The target is a DMP19 family protein from Bacillaceae.

Target sequence: MKPQMKKSDLQDSNEIWNAVITVMTEYEYPSDSIVGNDTYLLYQYYSELESGGHESLFTWFSETIDMMGILQYSGKITALLEKIGAVEYAAIEKKYMIALWEKYNALENGEIEENAFYSILEKVDGEYYQLDGKLDHFLQNHFVEVHQQLIDIIE

Starting nanobody (VHH) binder, numbered sequentially along the chain: EVQLVESGGGLVQPGGSLTLSCAASGFSVSTSAMAWYRQAPGKKRELVAGIIRSGSLAYMDSVKGRFTISRDNAKNSVYLQMNSLRAEDTAVYYCARKRYDRELGKWVDHWGQGTLVTVSS

Modelled complex:
């Protein structure tokens, strides 16, 4: 059931941003909603990369990645990033995500040393951070585009 | 033997504070991703706060600025400081450790029995 929100609280992109984030923080992934699922995956990717990089994404999203498989998850995230116009971010994930996930698991398995993982992690996170926050502009445009499919707007 | 023992829950009025504690044994909290999850009646478990192996913190949006997760390596413990509590924070709170299970080939959670937090006037 879509949460209800007043039209007067959805007048500009900042208000829409906050509203969609509210929906996503309570979102039960996965659901029947393709748009909801896609937006949830994009928001969680953005949220984790902005807070703790790829290690944070892998740590807190590990169950989702296990369920989908890394090939399917990486492909889905890459396609979603391209769809919203974030092609530079998609290129990073297309190039690195699978190998980085494999090293993350190897570290937790005791198969590699910390430096083997963290040196590549720092490089990949560095490439993400050099894009200097451009992702939130693409994500904000997406939120504006889809919020009426995620929110039951009243009065 | 891996054990997680939560404590510090209780009844508190809105606007009040509580500190939850999680005593760990059988592994080191300093080399593990640790989290607090909560589950309200009729709802799915949700991540409240976490600290990854390298030390970065994660919080759900509704608790940012009110809750603080911390790790004390010397006591092998994890804490959740909860301030400005609201009725919607009422839940059973679970300490959890994220772990890769080699035999299953997937990530699993170890968590304790939970500690109840009730926010009511």

Nothing here is measured experimentally; all structures and binding effects are computational predictions.

The first trial is W107Y, in CDR3. The binder's Trp107 rests against target Ser62, Asp66, Trp101, Tyr104 and Glu108, and hydrogen-bonds to Asn105 and, through its backbone, to Asp66. Predicted binding of the target deteriorates after W107Y. The variant cannot be placed reliably, so its contacts are unknown, but a phenol ring may fill this broad site less well than an indole. The starting design remains the parent sequence, on which the next replacement is made.

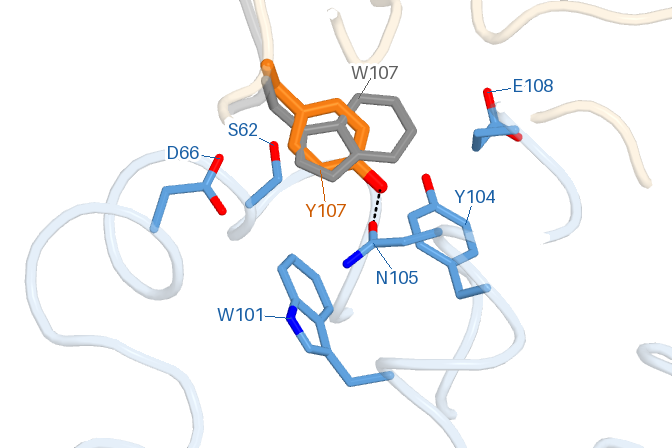
W107Y, with the old side chain in gray, the new one in orange, and target Ser62, Asp66, Trp101, Tyr104, Asn105 and Glu108 in blue. These views use one predicted model apiece and draw its polar contacts as dashes; some don't hold up in repeat predictions, and the text doesn't count them.

Trial 2 is K106R, at a CDR3 lysine that lies against target Asp66. This replacement in the binder weakens modelled binding. No dependable bound structure emerges. Since arginine keeps the positive charge, the bulk or shape of its guanidinium group may be the difficulty. Lys106 stays.

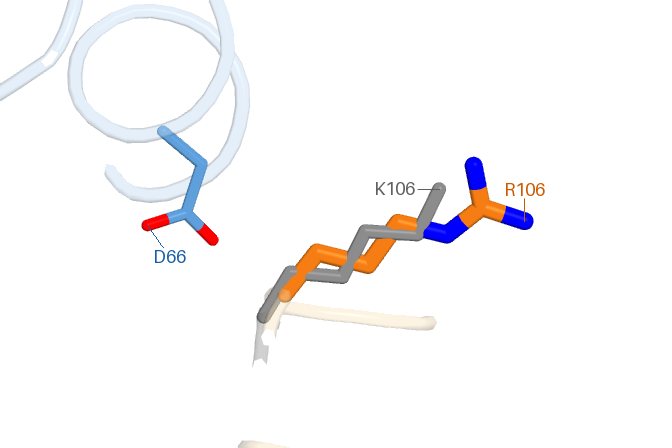
K106R beside target Asp66.

Trial 3 makes A58H in CDR2, where the small Ala58 touches target Trp60. Within the binder, this change greatly increases predicted affinity. His58 keeps the Trp60 contact and adds a hydrogen bond to target Glu48. Elsewhere, binder Arg53 gains contact with target Tyr118, and target Asn109 gains a backbone hydrogen bond from binder Arg102 while losing contact with binder Tyr100. The imidazole probably suits this spot because it offers both a flat face to the tryptophan and a donor to a carboxylate. A58H is carried into the parent sequence.

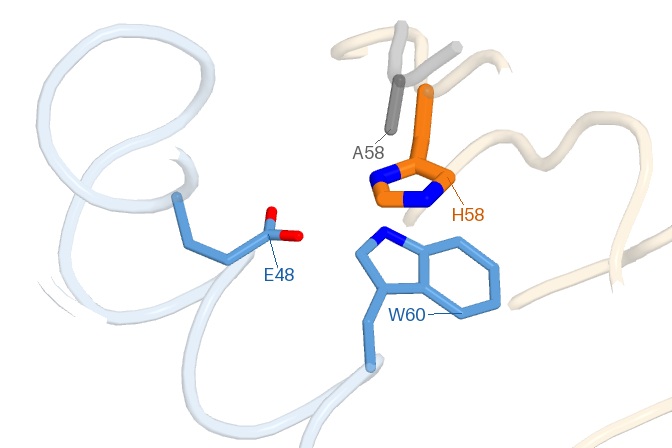
A58H with target Glu48 and Trp60.

Trial 4 is R102K, in CDR3. In the new parent sequence, Arg102 forms salt bridges with target Glu102 and Glu111, and meets Asn109 through packing and a backbone hydrogen bond. The R102K variant is expected to lose affinity. Lys102 retains the Asn109 packing and the Glu111 bridge but not the other links, and binder Arg53 loses its bridge to target Glu108. A single amine may span two carboxylates less readily than a guanidinium group. Arg102 is kept.

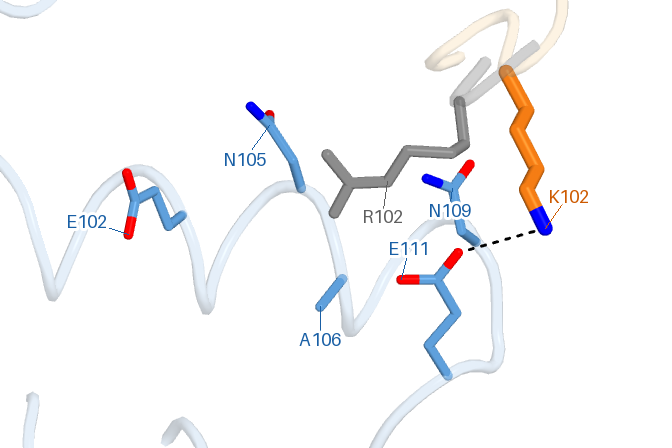
R102K among target Glu102, Asn105, Ala106, Asn109 and Glu111.

Trial 5, R99N, alters a CDR3 arginine that only grazes target Glu108 and Asn109. Computed binding deteriorates sharply after the replacement, and the variant has no trustworthy placement. The sparse contacts do not explain so large a loss, although a long, positive side chain may complement this acidic surface or support the loop's shape. The parent sequence is unchanged.

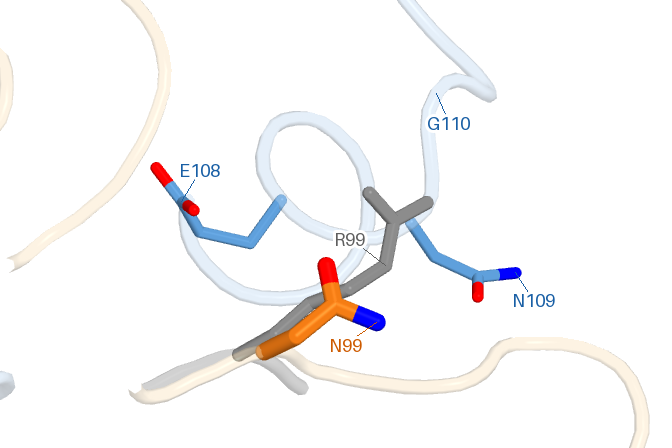
R99N laid onto the earlier design's pose, near target Glu108, Asn109 and Gly110.

Trial 6 is D109N, also in CDR3. Binder Asp109 has no persistent target contact in the parent sequence, though in the starting design it sits near target Glu63. D109N in the binder strengthens predicted binding. The new asparagine just brushes Glu63. Binder Ser56 gains a hydrogen bond to the backbone of target Ser51, while binder Arg102 loses its backbone bond to target Asn109. The likely benefit is relief of charge repulsion with almost no change in size. The parent sequence now carries A58H/D109N.

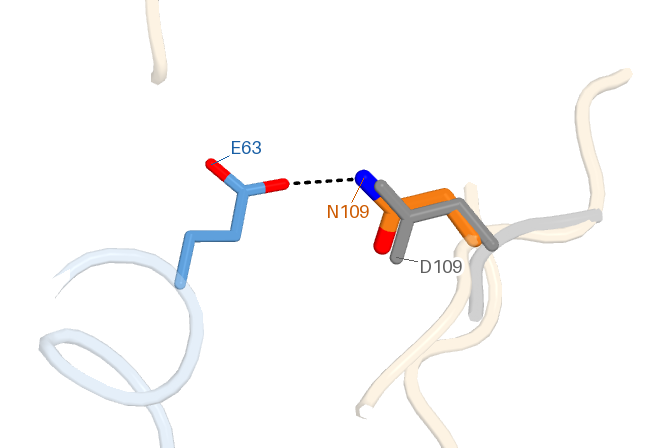
D109N near target Glu63.

Trial 7 applies R102K to this parent sequence, in which Arg102 touches target Asn109 and pairs with Glu111. The change does not appreciably alter the binder's modelled affinity. Lys102 makes both contacts; binder Tyr100 gains contact with target Asn109, and the bond from binder Ser56 to target Ser51 is lost. Unlike in trial 4, arginine has no bridge to target Glu102 to give up, which may be why lysine suffices. The replacement is not carried forward.

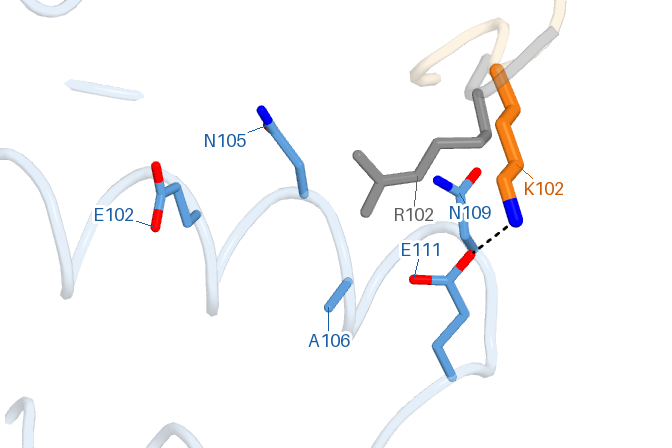
R102K in the A58H/D109N background, with target Glu102, Asn105, Ala106, Asn109 and Glu111.

Trial 8 is A35L, in CDR1, where the methyl group of Ala35 meets target Trp60. The A35L variant is predicted to lose a great deal of affinity, and its bound arrangement is uncertain. Binder Leu47, Ile52, His58 and Lys98 also surround that tryptophan, so there is probably no room for a leucine. Ala35 stays.

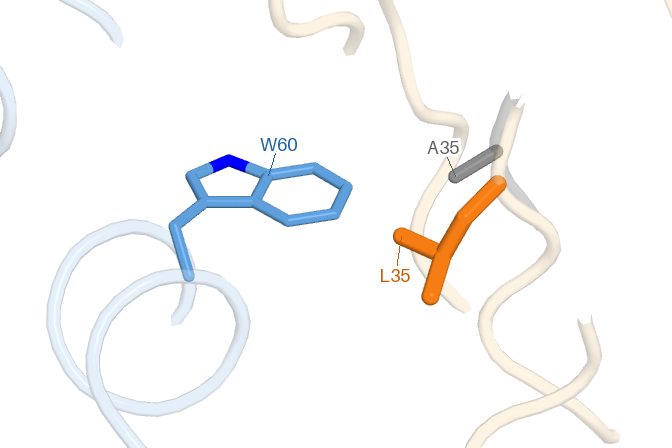
A35L beside target Trp60.

Trial 9, R99K, returns to the CDR3 arginine at the fringe of target Glu108 and Asn109. Predicted binding remains comparable after R99K. Lys99 hydrogen-bonds to the backbone of Glu108, and binder Asp61 gains a hydrogen bond to target Thr25. Taken with R99N, this suggests that a long, positive side chain matters more here than any particular contact. The parent sequence keeps Arg99.

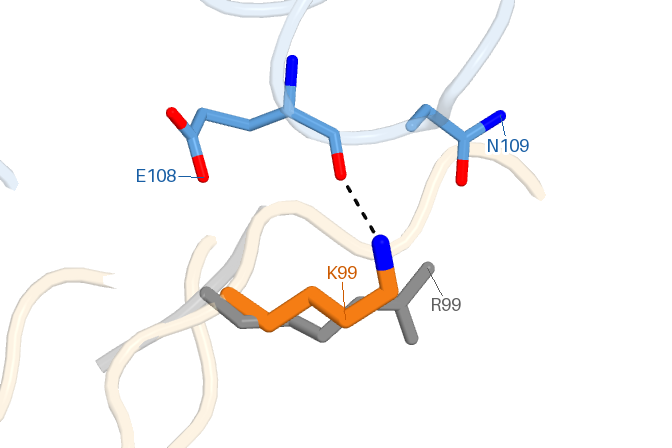
R99K with target Glu108 and Asn109.

Trial 10 is Y100S, at a CDR3 tyrosine that leans on target Asn105. Y100S in the binder leaves computed binding about as it is. Ser100 hydrogen-bonds to target Asn105 and Asn109 and touches Glu108. Binder Lys98 also gains a salt bridge to target Glu63, and binder Arg102 regains its backbone bond to target Asn109. These polar links may simply offset the loss of the ring. Tyr100 is retained.

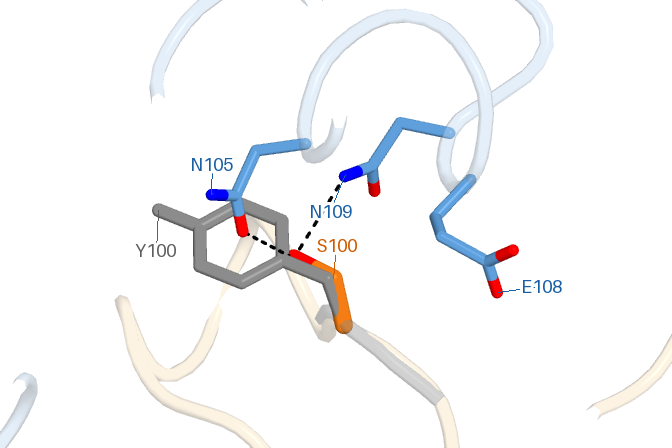
Y100S with target Asn105, Glu108 and Asn109.

Trial 11 makes W107Y in the current parent sequence. Binder Trp107 still lies against target Ser62, Asp66, Trp101, Tyr104 and Glu108, with hydrogen bonds to Asn105 and Asp66. The change greatly decreases the binder's predicted affinity. Tyr107 keeps the hydrogen bonds and most of the packing, but no longer packs against Asp66. Elsewhere, binder Ser54 loses its backbone bond to target Glu55, binder Ser56 its bond to target Ser51, and binder Tyr100 shifts from target Asn105 to Asn109. With tyrosine falling short in both backgrounds, the larger indole appears important for seating the binder. Trp107 stays.

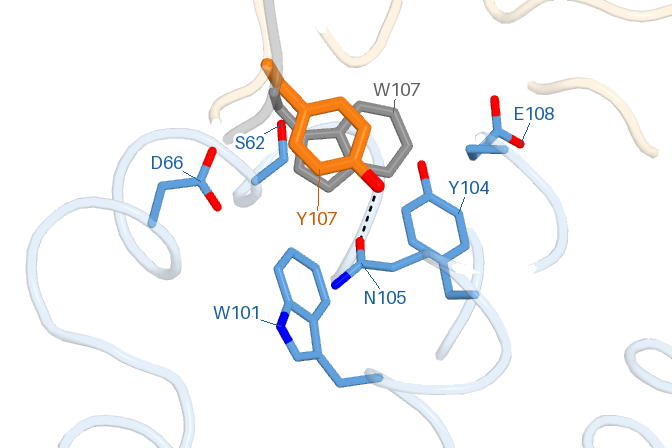
W107Y in the A58H/D109N background, with target Ser62, Asp66, Trp101, Tyr104, Asn105 and Glu108.

Trial 12, Y100T, again replaces the CDR3 ring that contacts target Asn105. The variant is expected to keep roughly the affinity of the parent sequence. Thr100 touches target Glu108 and hydrogen-bonds to target Asn109. Binder Trp107 adds packing against Asn105, while binder Arg102 loses its bridge to target Glu111. As with serine, a small hydroxyl side chain seems an even trade for tyrosine. The parent sequence stands.

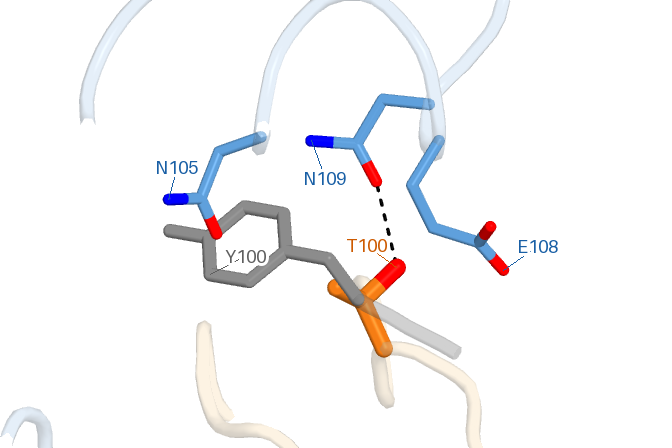
Y100T with target Asn105, Glu108 and Asn109.

Trial 13 is I52W, in CDR2. Ile52 nestles among target Glu55, Ser56, Thr59 and Trp60. Modelled binding deteriorates severely after I52W, and no reliable complex is obtained. An indole is probably too large for a space that isoleucine already fills against the target helix. Ile52 is kept.

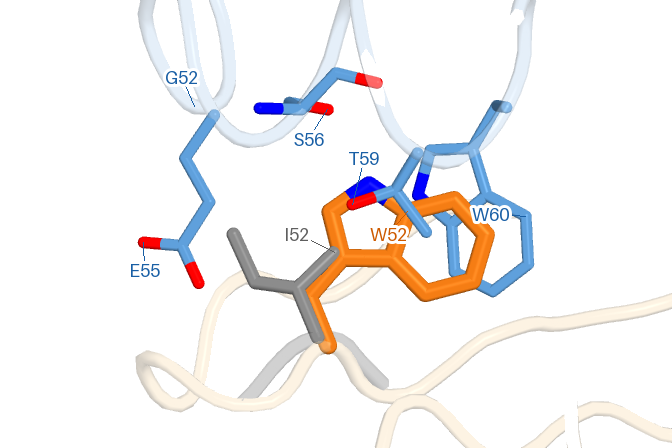
I52W laid onto the earlier design's pose, with target Gly52, Glu55, Ser56, Thr59 and Trp60.

Trial 14, Y100F, removes the hydroxyl from the CDR3 tyrosine next to target Asn105. This replacement in the binder weakens predicted binding. Phe100 contacts target Asn105 and Asn109, and binder Ser56 loses its bond to target Ser51. Tyrosine, serine and threonine all carry a hydroxyl and fare alike, so this polar patch may disfavor a purely hydrophobic side chain. Tyr100 stays.

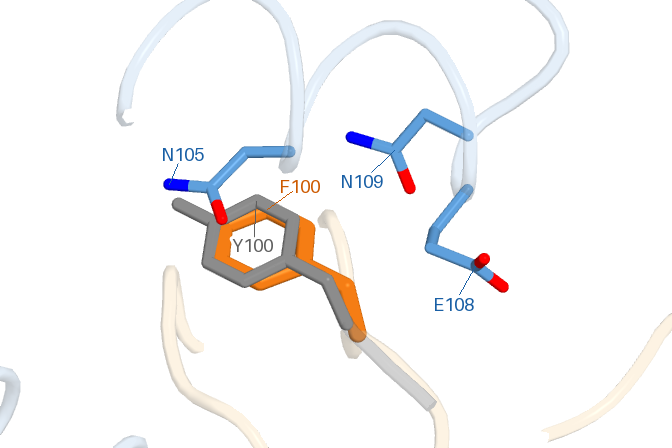
Y100F with target Asn105, Glu108 and Asn109.

Trial 15 is K106H, at the CDR3 lysine resting on target Asp66. Within the binder, the change greatly decreases computed affinity. His106 still touches Asp66, and only the bond from binder Ser56 to target Ser51 disappears, so the contacts hardly account for the size of the loss. Histidine is mostly uncharged, and charged arginine also fares worse, which suggests that both the charge and the slender shape of lysine count. Lys106 is retained.

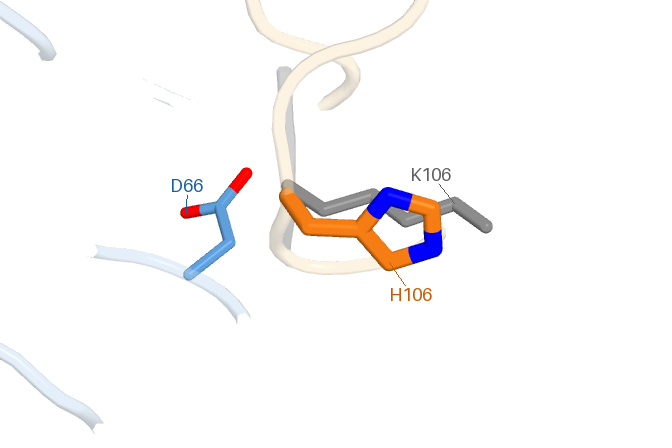
K106H beside target Asp66.

Trial 16, R102H, replaces the CDR3 arginine that contacts target Asn109 and bridges to Glu111. The R102H variant is predicted to lose affinity. His102 keeps the Asn109 contact but forms no salt bridge, probably because it is shorter and largely neutral. The parent sequence keeps Arg102.

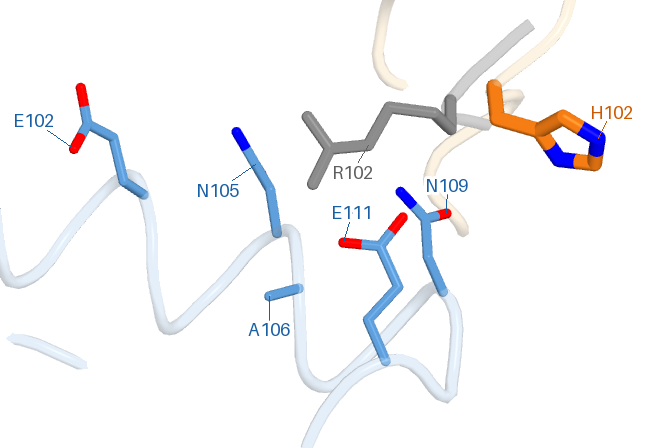
R102H among target Glu102, Asn105, Ala106, Asn109 and Glu111.

Trial 17 is R53K, in CDR2. Arg53 lies against target Leu107 and Tyr118 and forms salt bridges with Glu108 and Glu114. Predicted binding deteriorates after R53K. Lys53 forms neither bridge and only skims target Glu55, Leu107, Glu108 and Tyr118. Binder Ser54 loses contact with target Tyr118, while binder Tyr100 picks up target Glu108 and Asn109. Charge alone seems insufficient, as engaging both glutamates likely takes the reach and breadth of arginine. Arg53 stays.

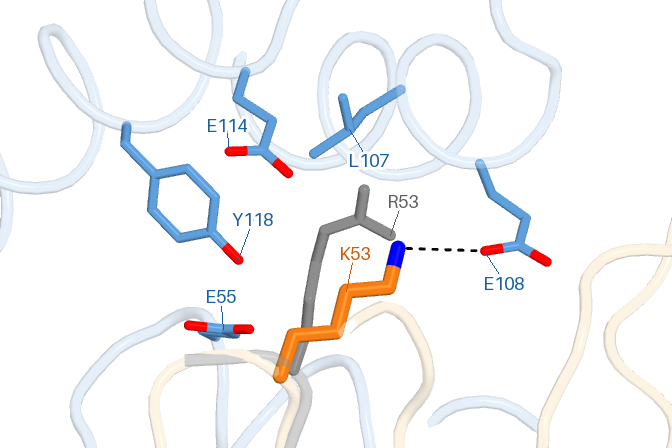
R53K with target Glu55, Leu107, Glu108, Glu114 and Tyr118.

The best design of the series is A58H/D109N. It ranks far above the start in predicted binding, and its interface is modelled with confidence.

Final sequence: EVQLVESGGGLVQPGGSLTLSCAASGFSVSTSAMAWYRQAPGKKRELVAGIIRSGSLHYMDSVKGRFTISRDNAKNSVYLQMNSLRAEDTAVYYCARKRYDRELGKWVNHWGQGTLVTVSS

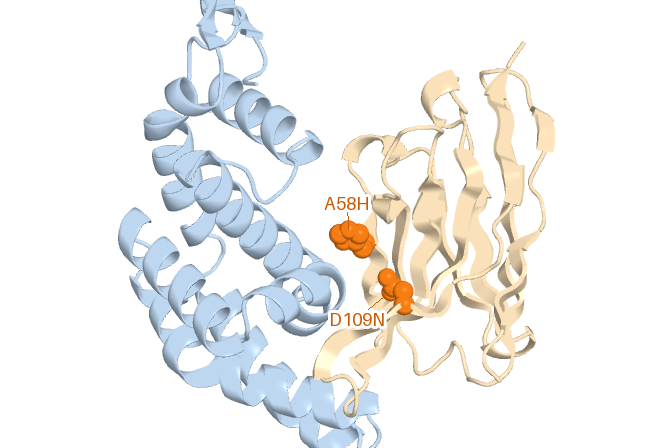
The final complex, with the target in pale blue, the binder in pale orange and the A58H/D109N side chains as orange spheres.

The predictions favor a binder that fits closely around target Trp60 and anchors CDR3 with tryptophan at position 107. Around Trp60, they favor a small alanine at binder position 35, a compact isoleucine at 52, and a histidine at 58 that also reaches target Glu48. Binder Leu47 and Lys98 complete this cluster but are not varied.

Against the target's many acidic residues, the favored binder has arginine at 53, lysine at 106, and neutral asparagine in place of aspartate at 109. Either arginine or lysine serves at 99 and 102, though arginine at 102 is safer across backgrounds. Position 100 accepts tyrosine, serine or threonine. The predictions argue against extra bulk at 35 or 52, a smaller ring at 107, phenylalanine at 100, and removing the positive charge at 99, 102 or 106. At 53 and 106, even exchanging arginine and lysine is expected to cost affinity.